# Sequence changes in a nanobody against an Atopomonas YecA family protein

The target was a YecA family protein from Atopomonas.

Target sequence: MSAAPYSALAELLAQVTPHVSPAELHGHLLGYLCAGIELDDATWLKAAGELLGQPQDVWPEALGMAMQGLRAMSAKELGEGEMAVVVLLPGDDMPLIERTRALGYWCQGFLAGFGLAGASLSLSEDAQEVLTDLAAIAQIGSEDSDTDEAEGDYMEVQEYLRVAPLLLFSEARRQLRQAQADSSQKTLH

Starting nanobody (VHH), numbered sequentially along the chain: QVQLVETGGGLVQPGGSLKLSCAASGSTFPLYPVGWYRQAPGKQRELVATMNIAGDTKSEDSVKGRFTISRDNAKNTVYLQMNSLKPEDTAVYYCNAVRRFPRGIEYWGQGTQVTVSS

Modelled complex:
């Protein structure tokens, strides 16, 4: 996988909208996936079009291909029991304030996607704590100064975002399995 | 909500080894940086070793090379492997799970006694 997919995707997105960064898009995708619902390409491209405010029929072909690749890679990470996910953020050569804003955008996207796909989930106290933390992160990006302490805070939050989706995904999967078991008597015909 | 319980302390001879365990509760434990601290009689509590969420570790100079922090998130447990123990390592050892960001959240165990004496 390319070491710099963020900037390539940012260039493609800029052809369609000035309002959605790769971080927000990736967060949105992970939010959908972590609700435990299978997300095929057609459903994802429709959801992405709604996020962008532009349907896929006006996108460059390369953007559609990148969207499909992002979904496939992210779904594979979740399905393979990885210990951490890749979080799509600006490269380390970018200013800290821009990288920190991207953390917030990622969380905004995640909360929106999880809220849409997971509306019927009954969340544990632990899952609610994680969502509360993501909401707090979504609000911090414009206040940080560019210091060594701020760089350390960024790294801690980045590592949090690599693990938190897995915890939510695990809970959502448990609930969907329980719901399927509970409804099995209904499907005997 | 994380609760922490240390075990594995005891009496050991100089040059010996001991492995401390800190059992954590709650499914959010993997989201916390963790650490070991110690407090000798009449002294302030001091940092021994830490591990961030990514698994990167840092150790106090006085224990570097002798003590190793590790964690097993599947077992919800943090460890401190202590080798080449010296009488000055005698203290109550505490584990913690503490995060400064996004919200300052801090959990501590009750401590376990380590005594290094001939």
């Amino acid at each position: 996988m390319s070491a710099a997919p963020y900037s390539a995707l940012a260039e493609l997105l800029a052809q369609v909208t000035p309002h959605v960064s790769p971080a927000e898009l990736h967060g949105h995708l992970l939010g959908y996936l972590c609700a435990g619902i299978e997300l095929d390409d057609a459903t994802w491209l429709k959801a992405a079009g709604e996020l962008l405010g532009q349907p896929q029929d006006v996108w460059p072909e390369a953007l559609g291909m990148a969207m499909q690749g992002l979904r496939a890679m992210s779904a594979k990470e979740l399905g393979e029991g990885e210990m951490a996910v890749v979080v799509l953020l600006p490269g380390d050569d970018m200013p800290l304030i821009e990288r920190t804003r991207a953390l917030g955008y990622w969380c905004q996207g995640f909360l929106a996607g999880f809220g849409l796909a997971g509306a019927s989930l009954s969340l544990s106290e632990d899952a609610q704590e994680v969502l509360t933390d993501l909401a707090a992160i979504a609000q911090i990006g414009s206040e940080d100064s560019d210091t060594d302490e701020a760089e350390g805070d960024y790294m801690e939050v980045q590592e949090y975002l690599r693990v938190a989706p897995l915890l939510l995904f695990s809970e959502a999967r448990r609930q969907l399995r329980q719901a399927q078991a509970d409804s099995s008597q209904k499907t005997l015909h | 909500q994380v609760q922490l319980v240390e075990t594995g302390g005891g009496l050991v001879q100089p040059g010996g080894s001991l492995k401390l365990s800190c059992a954590a509760s709650g499914s959010t434990f993997p989201l916390y940086p963790v650490g070991w601290y110690r407090q000798a009689p009449g002294k302030q509590r001091e940092l021994v070793a830490t591990m961030n969420i990514a698994g990167d570790t840092k150790s106090e100079d006085s224990v570097k090379g002798r003590f190793t922090i590790s964690r097993d998130n599947a077992k919800n447990t943090v460890y401190l492997q202590m080798n080449s123990l010296k009488p000055e390592d005698t203290a109550v050892y505490y584990c913690n799970a503490v995060r400064r960001f996004p919200r300052g959240i801090e959990y501590w165990g009750q401590g376990t006694q380590v005594t290094v004496s001939s």

All structures and binding outcomes were computed predictions, not measurements.

## T28R

Binder T28, in CDR1, lay against target D126. Introduced into the starting sequence, the first working design, T28R produced a predicted loss in binding. The variant could not be placed reliably on the target, so it was unclear why arginine did not benefit from the nearby acid.

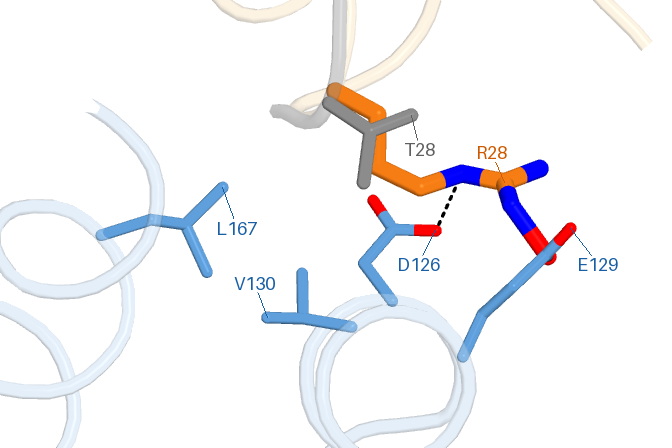
T28R near target D126, E129, V130 and L167, with the old side chain in gray, the new one in orange and target residues in blue. Dashes in these pictures mark polar contacts in a single prediction; some don't hold up in repeat predictions, and the text doesn't count them.

## I53Y

Binder I53, in CDR2, contacted target E159 and Y160. The I53Y variant was predicted to lose affinity. No dependable binding mode emerged, although the larger aromatic ring may have fitted poorly where isoleucine had rested.

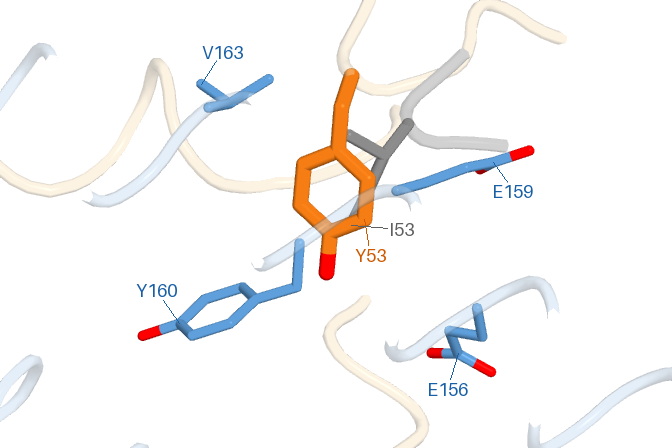
I53Y beside target E156, E159, Y160 and V163.

## P33Q

Binder P33, in CDR1, only grazed target E156. For predicted binding, P33Q was about neutral. Glutamine formed no persistent contact, suggesting that its amide found no useful partner, and the working design kept proline.

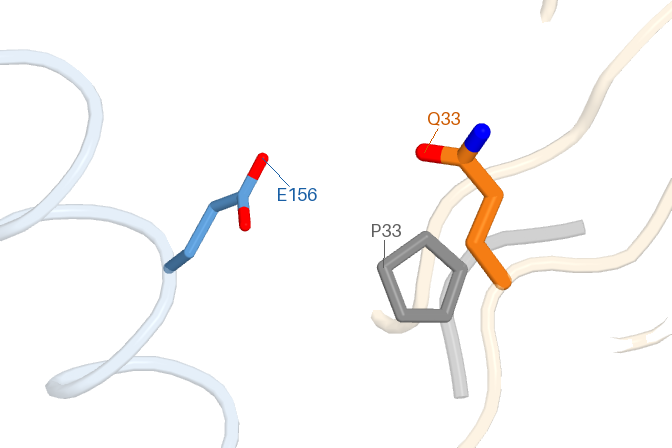
P33Q next to target E156.

## L31G

Binder L31, in CDR1, sat on a hydrophobic patch formed by target Y160, V163, A164 and L167. With L31G, modelled binding fell below that of the working design. The variant's placement was uncertain, but removing the side chain probably left this patch uncovered and may have loosened the loop.

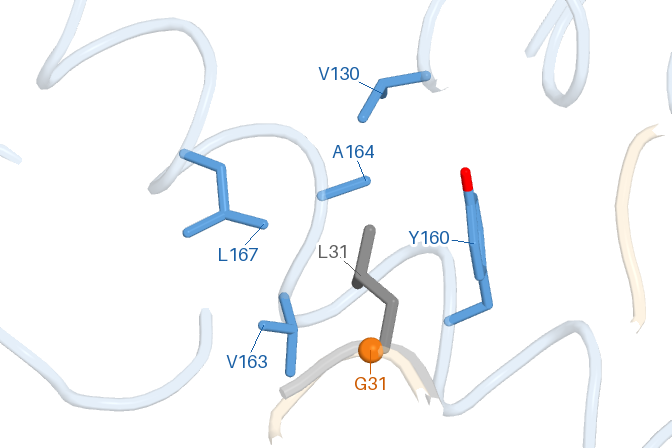
L31G laid onto the earlier design's pose, with target V130, Y160, V163, A164 and L167.

## A54Y

Binder A54, in CDR2, touched target E159. Introduced into the working design, A54Y weakened computed binding. No reliable complex was obtained; a bulky, rigid ring may have been hard to accommodate against the target helix.

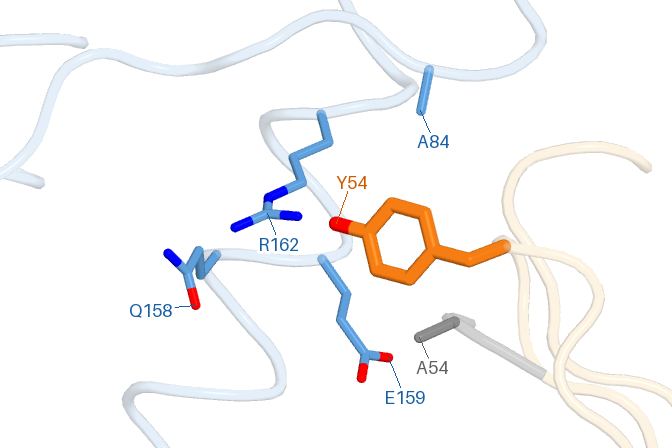
A54Y among target A84, Q158, E159 and R162.

## F101I

Binder F101, in CDR3, rested on target V157. The F101I variant was predicted to gain affinity and became the working design. Isoleucine kept the V157 contact and reached target D153, while binder T28 gained contact with target E129. The smaller, branched side chain may have let the binder settle more closely in this sequence background.

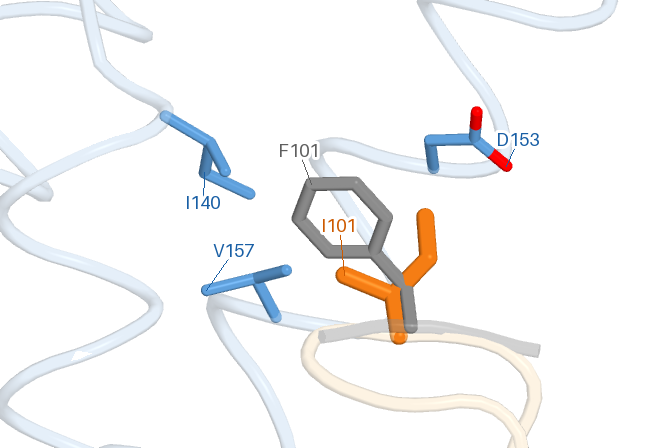
F101I with target I140, D153 and V157.

## P30I

Binder P30, in CDR1, made only marginal contact with target V163. For predicted binding, P30I was detrimental, and the working design stayed as it was. The bound arrangement was too uncertain for contacts to explain the loss.

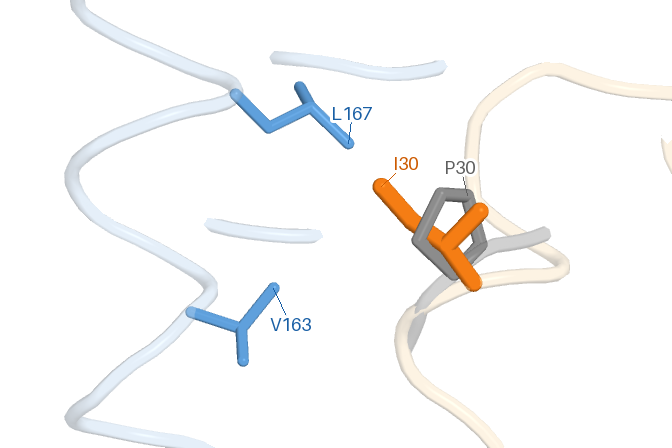
P30I near target V163 and L167.

## G26D

Binder G26, in CDR1, lightly brushed target D126. With G26D, modelled binding dropped far below that of the working design. No trustworthy placement was found. The added carboxylate may have been repelled by D126, or the loop may have needed glycine's backbone freedom.

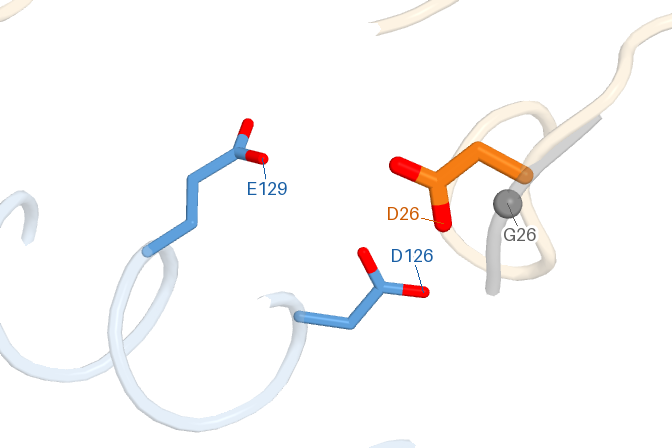
G26D laid onto the earlier design's pose, with target D126 and E129.

## P102V

Binder P102, in CDR3, lay across target D133, A136 and I137. Introduced into the working design, P102V made little net difference to predicted binding and was not kept. Valine touched only D133. Binder R99 shifted from target Y160 to E129, binder I101 exchanged target D153 for D133 and I137, and binder Q1 lost a backbone hydrogen bond to E129. These gains and losses may have balanced.

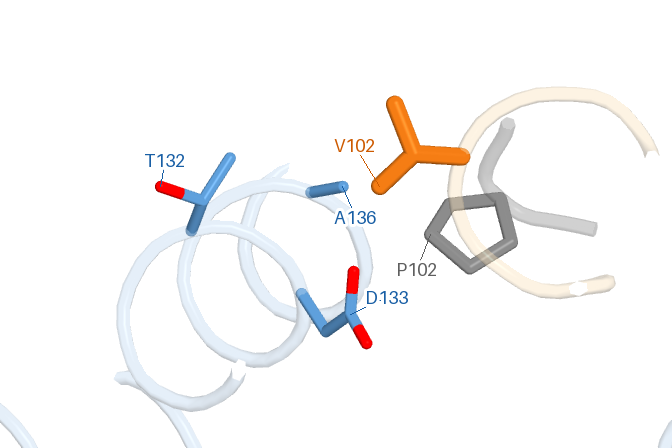
P102V with target T132, D133 and A136, the old binder laid onto the new pose.

## P30I/A54L/I105K

Binder P30 grazed target V163, binder A54 touched target E159, and binder I105, in CDR3, had no lasting target contact. The P30I/A54L/I105K variant was predicted to gain affinity, and all three changes entered the working design.

I30 contacted target V163 and L167, L54 lay along target E159 and R162, and K105 formed a salt bridge with target E129. Binder N52 gained a hydrogen bond to E159 and binder R100 a backbone hydrogen bond to target E156, while binder Q1 and T28 lost their contacts with E129. Added nonpolar contact and charge pairing could both have helped, but no single change could be credited. P30I had been unfavorable alone, so its companions either altered or outweighed its effect.

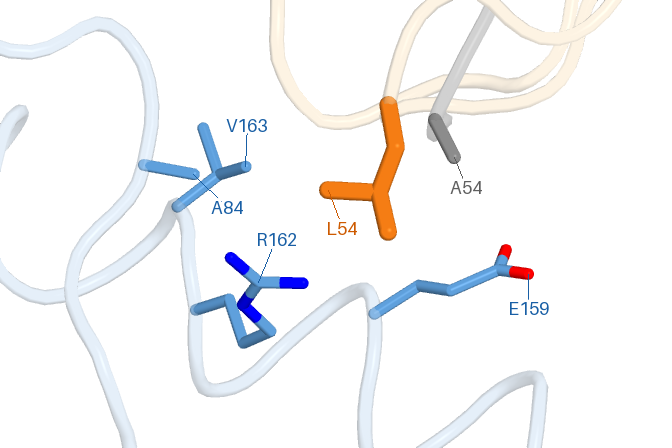
A54L with target A84, E159, R162 and V163.

## L54D/I101F/R103K

Binder L54 contacted target E159 and R162. Binder I101 touched target D153, E156 and V157, with a backbone hydrogen bond to E156. Binder R103, in CDR3, hydrogen-bonded to the backbone of target E129, touched T132 and formed a salt bridge with D133. For predicted binding, L54D/I101F/R103K was strongly detrimental.

D54 formed a salt bridge with R162 but placed its negative charge close to E159. F101 kept only D153 and V157, and K103 held no stable contact. Charge repulsion and loss of the arginine's several interactions were both plausible causes, which this variant could not separate.

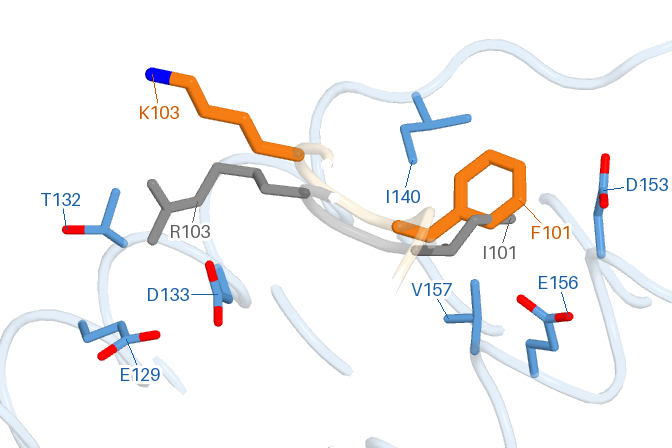
I101F and R103K with target E129, T132, D133, D153, E156 and V157.

## I101F

Binder I101, which contacted target D153, E156 and V157, was next changed alone. With I101F, computed binding was about level with the working design, which kept isoleucine. Phenylalanine touched D153 and V157 but not E156. The earlier advantage of isoleucine therefore appeared to depend on context, and the preceding large loss probably involved L54D, R103K or both.

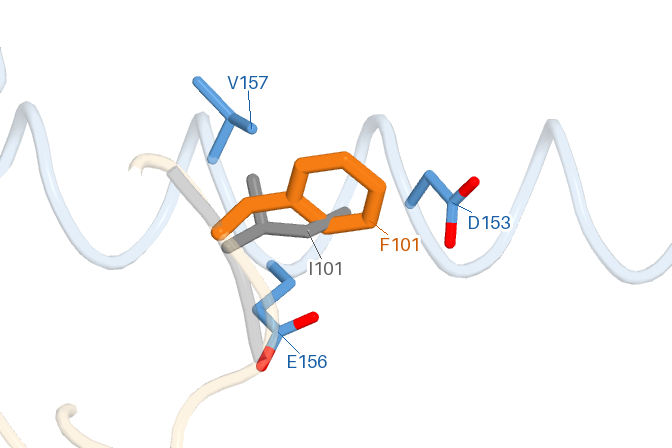
I101F beside target D153, E156 and V157.

## I101L

Leucine replaced binder I101 at the same site over target D153, E156 and V157. Introduced into the working design, I101L left predicted binding essentially unchanged and was not adopted. Leucine retained D153 and V157, but the E156 contacts at this position disappeared, as did binder R100's backbone hydrogen bond to E156 and binder N52's packing against target E159. The site seemed to tolerate several hydrophobic shapes.

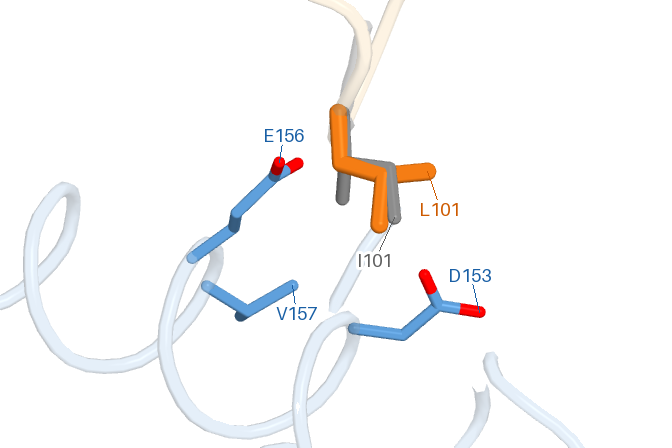
I101L beside target D153, E156 and V157.

## P102L

Binder P102 now contacted target D133, I137 and Y160. The P102L variant was predicted to keep roughly the affinity of the working design, and proline stayed. Leucine touched the same residues, but binder R103 lost its interactions with target E129, T132 and D133. Those interactions were apparently dispensable or compensated here, a caution against blaming R103K alone for the earlier loss.

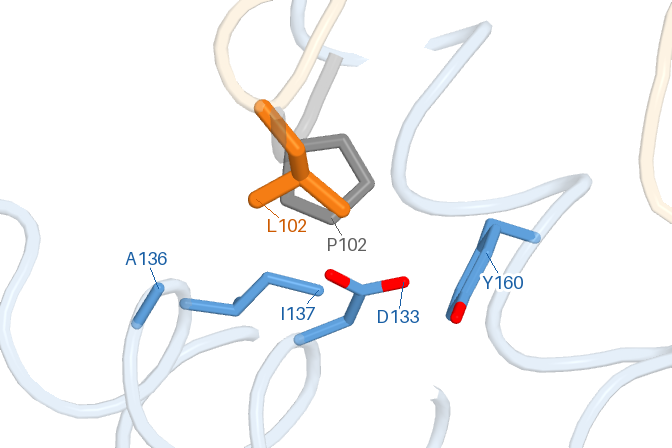
P102L among target D133, A136, I137 and Y160.

## N52S

Binder N52, in CDR2, lay against target E159 and hydrogen-bonded to it. For predicted binding, N52S was beneficial, and it was carried forward. Serine kept the hydrogen bond, and binder I53 and L54 gained backbone hydrogen bonds to E159. Target E156 gained contact with binder P33 but lost a salt bridge with binder R100 and packing with I101. The shorter side chain probably let the CDR2 backbone close around the E159 carboxylate.

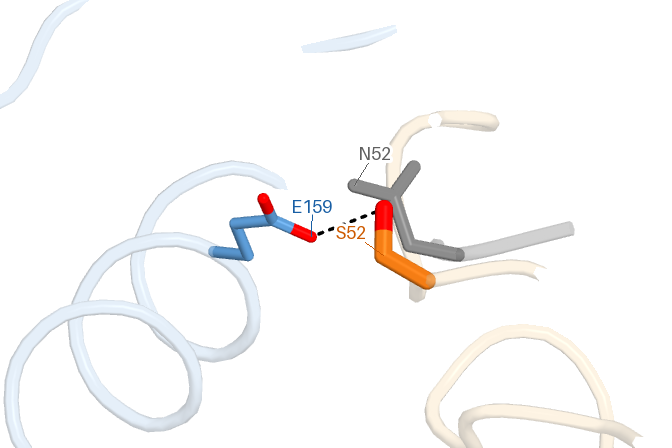
N52S next to target E159.

## P30I/N52S/A54L/F101I/I105K

The best design overall carried these five changes. It was predicted to bind far better than the starting nanobody, and its interface was modelled with confidence.

Final sequence: QVQLVETGGGLVQPGGSLKLSCAASGSTFILYPVGWYRQAPGKQRELVATMSILGDTKSEDSVKGRFTISRDNAKNTVYLQMNSLKPEDTAVYYCNAVRRIPRGKEYWGQGTQVTVSS

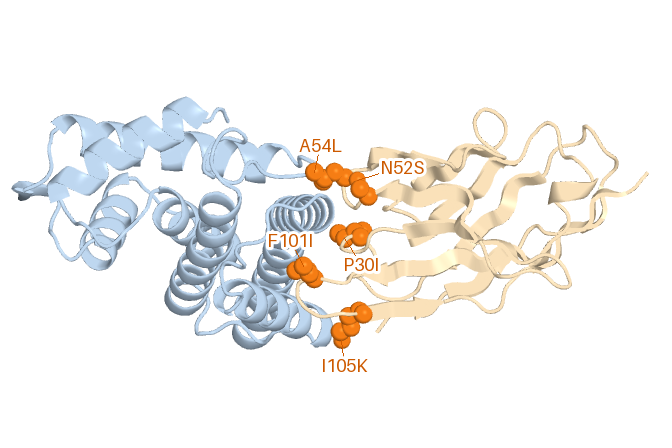
The whole final complex, with the target in pale blue, the binder in pale orange and the side chains that differ from the start as orange spheres.

The predictions favored a binder that covered the target's hydrophobic patch and complemented the acids around it. In CDR1, L31 covered target Y160, V163, A164 and L167, while S27 hydrogen-bonded to target D126. I30 extended the nonpolar contact, but was retained only together with L54 and K105. In CDR2, the favored arrangement was a small hydrogen-bonding residue at 52 followed by aliphatic residues at 53 and 54, all engaging target E159.

In CDR3, R99 and R103 paired with target D133, and R100 with target D153, although none was tested alone. The K105 salt bridge was not among the final model's main contacts. Position 101 accepted isoleucine, leucine or phenylalanine against target V157 in the later background, and position 102 tolerated proline, valine or leucine.

The predictions disfavored removing the L31 side chain, placing arginine at binder position 28, or placing tyrosine at 53 or 54. The largest predicted losses came from variants that put aspartate beside a target acid: at binder position 26 near D126 and, together with other changes, at 54 near E159.